CcdB is a bacterial toxin that poisons DNA gyrase. The site considered here is a patch where strands, loops and a short stretch of helix meet, and the binder is a nanobody.

The target sequence: MARYDVFRNAAPRGGRDTPFLLDVQADLLSSLCTRVVVPLRLASGIPRPARTLQPCFTVGGVDVVMDTPAIVGAPVGALGERVGSLAPDGAVILAAIDLLLTGA

The starting nanobody: EVQLQESGGGLVQAGGSLRLSCAASGSTFSKFRMGWYRQAPGKQREVVAVIYSNGNTFYVDSVKGRFTISRDNAKNTVYLQMNSLKPEDTAVYYCNVGAFSGGVESEWGKGTLVTVSS

Numbering runs sequentially along each chain, with no antibody scheme, and replacements are always in the nanobody. Every structure and binding outcome here is computed rather than measured. The starting design, which the prediction cannot place confidently on the toxin, is the initial running best.

Here is the call for the first mutant, F100V with S101G in CDR3: predicted binding is up. A pose emerges in which V100 makes backbone-to-backbone hydrogen bonds with the toxin's T58 and G60 and nestles against V59, V83, G84 and L86. G101 just brushes the toxin's G60 and V83. Smaller side chains plausibly let the backbones approach, and both replacements carry forward.

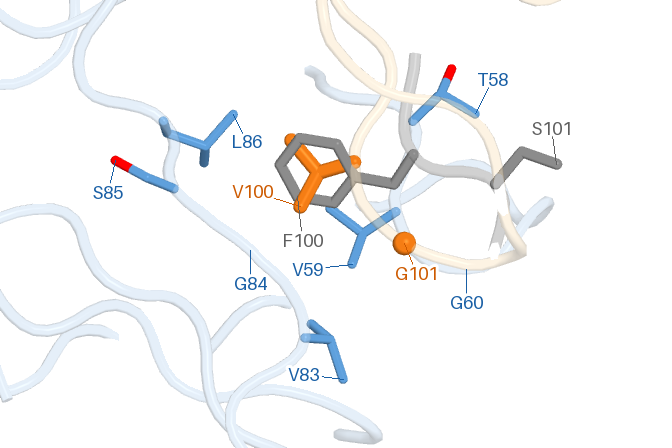
F100V and S101G, old side chains gray and new ones orange, with target residues T58 to G60 and V83 to L86 in blue. In every panel, a dashed line is a polar contact in that particular model; the discussion ignores those that don't recur across predictions.

Y52I with T57D, in CDR2, is predicted to be very unfavorable for binding. Y52 rested on the toxin's V92 and T57 grazed its R51; now there is no reliable pose. Isoleucine may be a poor substitute for a broad ring, though the new charge could also be responsible. Neither stays.

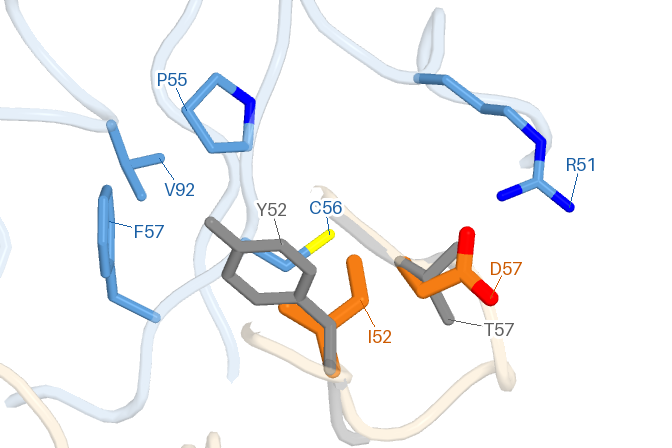
Y52I and T57D laid onto the earlier pose, near target R51, F57 and V92.

With V100Y and G101K, modelled target engagement falls far below the running best. The pose dissolves, along with V100's backbone bonds to the toxin's T58 and G60. Both side chains grow where the chains run close, so crowding is a likely cause. The pair is dropped.

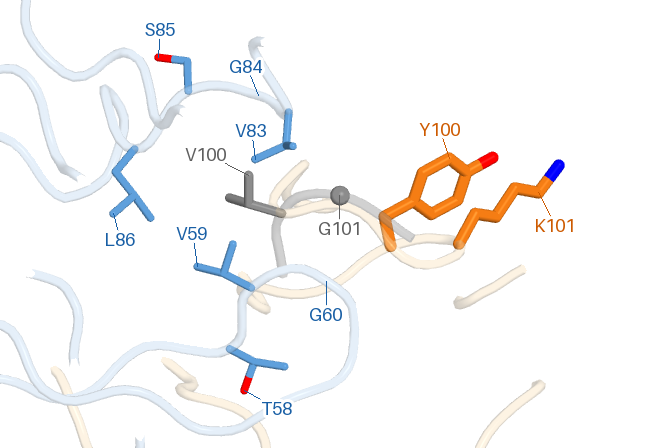
V100Y and G101K laid onto the earlier pose, beside target T58 to G60 and V83 to L86.

The call for N56F, in CDR2: predicted binding rises. Asparagine and phenylalanine both lie against the toxin's R51, so the contacts alone don't explain the gain. An aromatic face may simply suit arginine's long side chain and flat, charged tip better. F56 joins the running best.

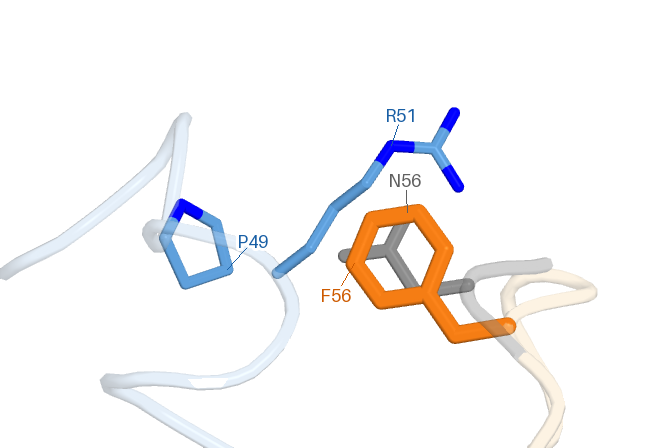
N56F beside target P49 and R51.

K31S with N96H is expected to be unfavorable for binding. In CDR1, K31's backbone hydrogen bond to the toxin's T58 gives way to a glancing touch. In CDR3, H96 sits more fully on the toxin's P88 than asparagine did. The lost bond may outweigh the added packing, and both are set aside.

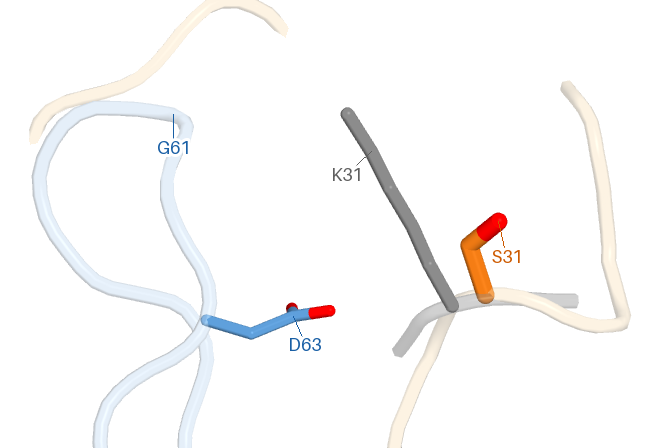
K31S with target G61 and D63.

Under R33I and F58L, predicted engagement drops sharply, leaving no dependable pose. In CDR1, R33 formed a salt bridge with the toxin's D89, which isoleucine cannot do. In CDR2, F58 covered the toxin's helical A91 and V92, and leucine offers less surface. Either loss could be decisive, so the running best stands.

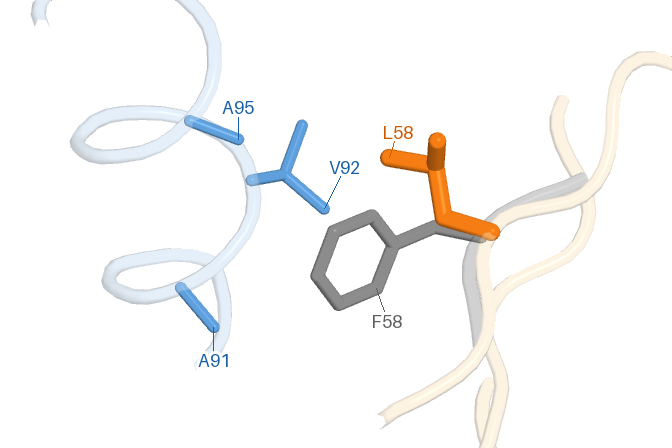
F58L laid onto the earlier pose, facing target A91, V92 and A95.

For N54Y with G102P, the call is stronger predicted binding. N54 only skimmed the toxin's C56, whereas tyrosine packs against it and hydrogen-bonds to its backbone. Position 102 stays in light contact with the toxin's G60, though proline may stiffen CDR3. The nanobody's G101 gains a backbone bond to the toxin's V83, while K31 and V100 lose theirs to T58. Both replacements are kept, with the credit undivided.

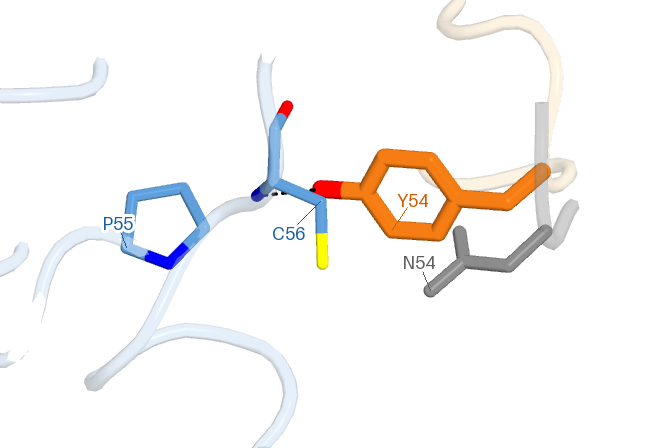
N54Y next to target P55 and C56.

A99G with V100A is computed to be favorable for binding. A99 had no lasting contact, while glycine grazes the toxin's T58, S85 and L86. A100 keeps the backbone bond to G60, restores the one to T58, and trades packing on V59 for S85. Elsewhere, F56 reaches the toxin's V92 and N96 settles on P88, although G101 loses its bond to V83. Trimming the loop seems to seat it better, and this becomes the running best.

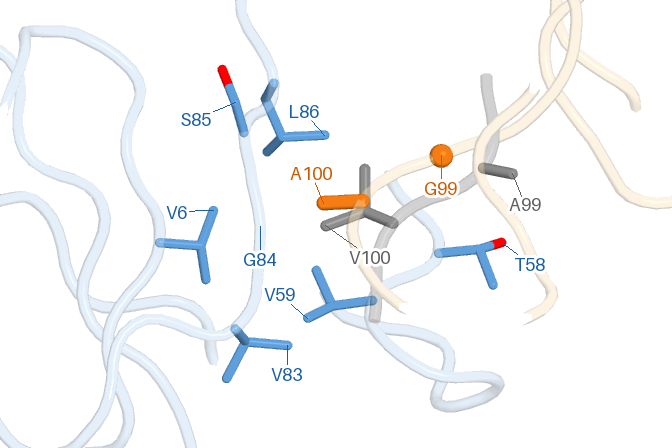
V100A and A99G among target V6, T58, V59 and V83 to L86.

P102G and S106Q leave modelled engagement far weaker than in the running best, and the pose shifts. G102 goes from brushing the toxin's G60 and V83 to a backbone bond with T58. Position 106, previously out of contact, bonds to the backbone of the toxin's S85 and packs on P88. The nanobody's V104 moves onto the toxin's V59, G84 and L86, but V47 leaves A91, Y52 leaves F57, and Y54 loses its bond to C56. The new contacts apparently cost more than they return, and the mutant is discarded.

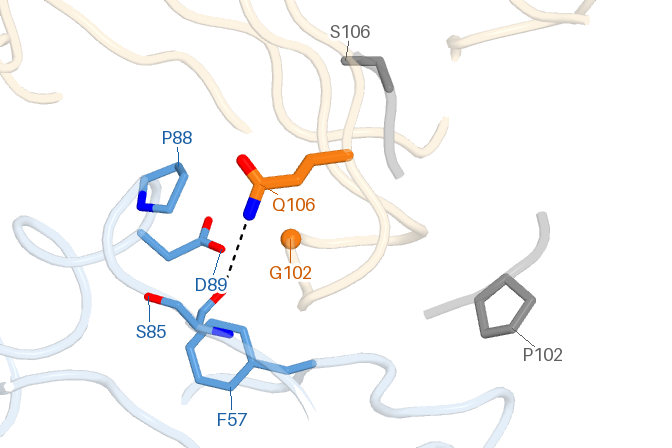
P102G and S106Q, with the old binder laid onto the new pose, near target F57, S85, P88 and D89.

The call for F32Y with S106Q: predicted binding is down. CDR1's F32 leaned on the toxin's T58, which tyrosine hardly reaches. Q106 again finds the toxin's S85 and P88, and K31, Y52 and G101 add contacts with T58, D89 and V83, respectively. These gains leave the decline unexplained, unless the packing at position 32 matters more. Neither replacement is kept.

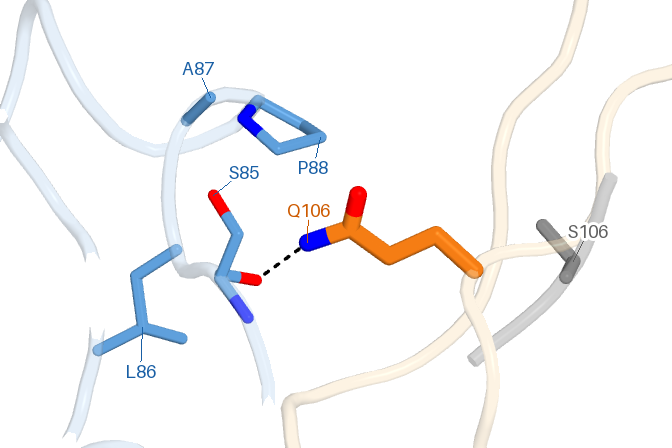
S106Q alongside target S85 to P88.

T28D with P102G is predicted to be unfavorable for binding. Position 28 makes no sustained contact either way, and position 102 merely shifts its light touch from the toxin's G60 and V83 to G60 and G61. The contacts say little, though losing proline's rigidity could matter. The running best is unchanged.

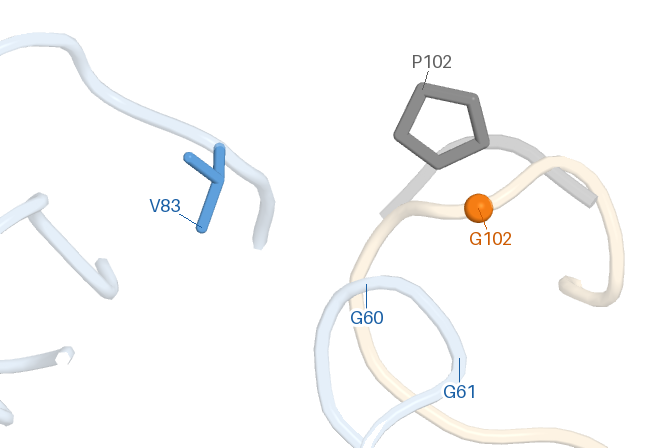
P102G near target G60, G61 and V83.

Y54R reduces computed engagement relative to the running best. Tyrosine's packing and hydrogen bond at the toxin's C56 give way to faint contact with A43 and C56. The nanobody's V47 and F56 also slip off the toxin's A91 and V92, while G101 regains its bond to V83. Flexible arginine appears to fit less well than the ring, so Y54 stays.

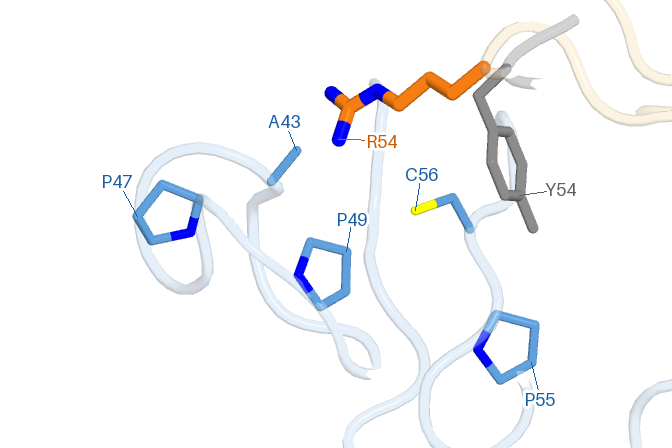
Y54R with target A43, P47, P49, P55 and C56.

For F56W with A100Q, the call is much weaker predicted binding, with no trustworthy pose. F56 lay across the toxin's R51, T52 and V92, and A100 was tucked against G84 to L86, its backbone bonded to T58 and G60. Both replacements add bulk, and either could pry the surfaces apart. Both are dropped.

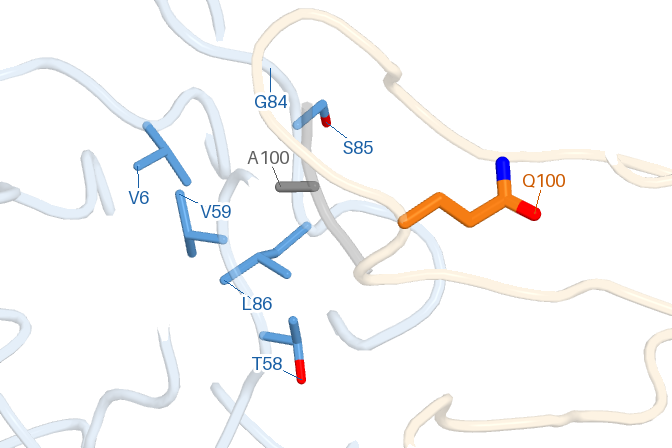
A100Q laid onto the earlier pose, among target V6, T58, V59 and G84 to L86.

F32L with G101R is expected to be strongly unfavorable for binding. Leucine loses F32's hold on the toxin's T58, and arginine only skims V83 and G84, much as glycine did. The nanobody's V47, F56 and N96 come off the toxin's A91, V92 and P88, suggesting that the wider interface loosens. The pair goes no further.

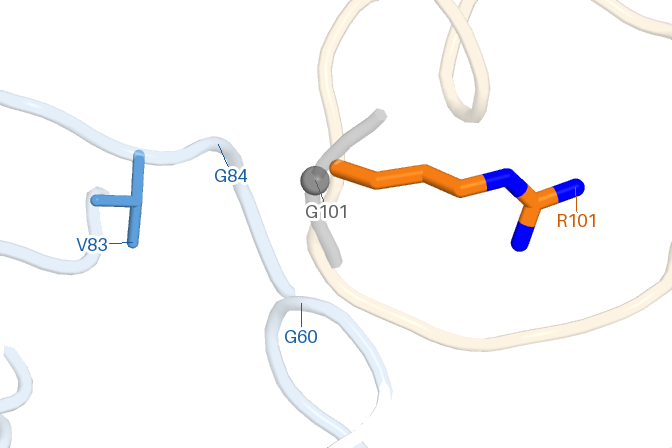
G101R beside target G60, V83 and G84.

With F32Y alone, modelled engagement is lower than in the running best. Packing on the toxin's T58 again fades to a light touch. G101 bonds to the toxin's V83, but N96 and A100 lose their packing on P88 and S85. The added hydroxyl is enough to do harm, perhaps by displacing the ring, so F32 remains.

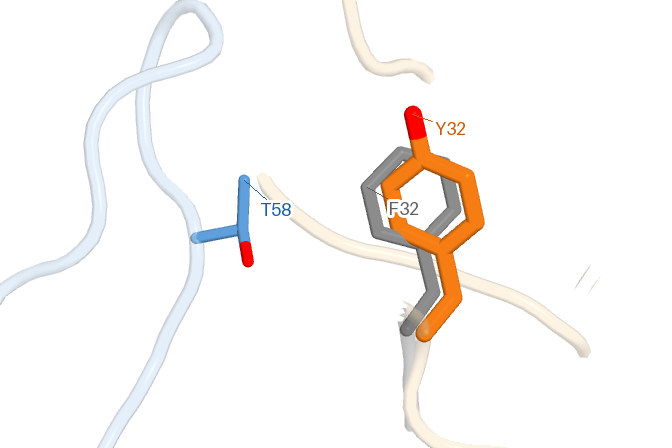
F32Y next to target T58.

The call for Y54E with F56I: predicted binding is down steeply, and the pose is lost. Y54 held the toxin's C56, and F56 spanned R51, T52 and V92. A short acid and a branched aliphatic side chain probably cannot cover what the rings did, though their effects can't be separated. Neither is adopted.

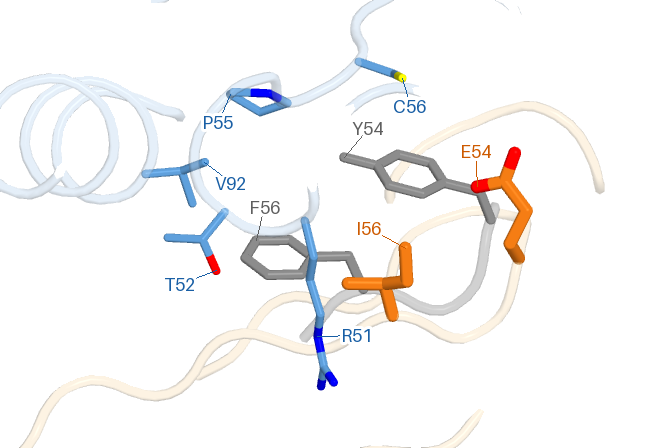
F56I and Y54E laid onto the earlier pose, near target R51, T52, P55, C56 and V92.

The overall best is therefore the design reached with A99G and V100A. Relative to the start it carries N54Y, N56F, A99G, F100A, S101G and G102P. Its predicted binding is far better, with moderate confidence in the interface.

The final sequence: EVQLQESGGGLVQAGGSLRLSCAASGSTFSKFRMGWYRQAPGKQREVVAVIYSYGFTFYVDSVKGRFTISRDNAKNTVYLQMNSLKPEDTAVYYCNVGGAGPGVESEWGKGTLVTVSS

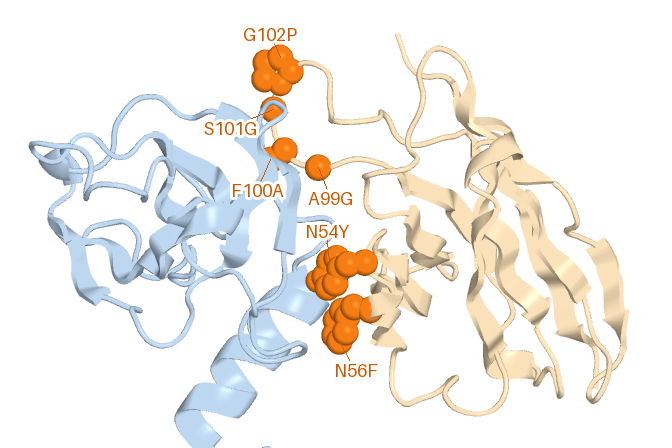
The final complex, target pale blue and binder pale orange, with side chains that differ from the start as orange spheres.

For this target, the predictions favor a slim CDR3 beside an aromatic CDR2. Small residues at nanobody positions 99 to 101, followed by proline, accompany backbone pairing between A100 and the toxin's T58 and G60. In CDR2, they favor tyrosine at 54 for the toxin's C56 and phenylalanine at 56 for R51, T52 and V92, with Y52 and F58 covering F57, A91 and V92. CDR1 contributes phenylalanine at 32 against the toxin's T58 and a positive charge, R33, against D89, which Y52 also hydrogen-bonds.

Several supporting contacts were never tested by a single replacement. The nanobody's Y37, N96 and W108 surround the toxin's P88, V47 rests on A91, and Y37 and E105 bond to the toxin's backbone at P88 and S85.

The predictions argue against bulk at 100 and 101, trading CDR2's rings for aliphatic or charged side chains, and even an extra hydroxyl at 32. Much of that evidence comes from paired replacements, with the clearest single-residue support for F32, Y54 and F56. They also favor preserving the fit of the whole interface over adding a hydrogen bond at one spot.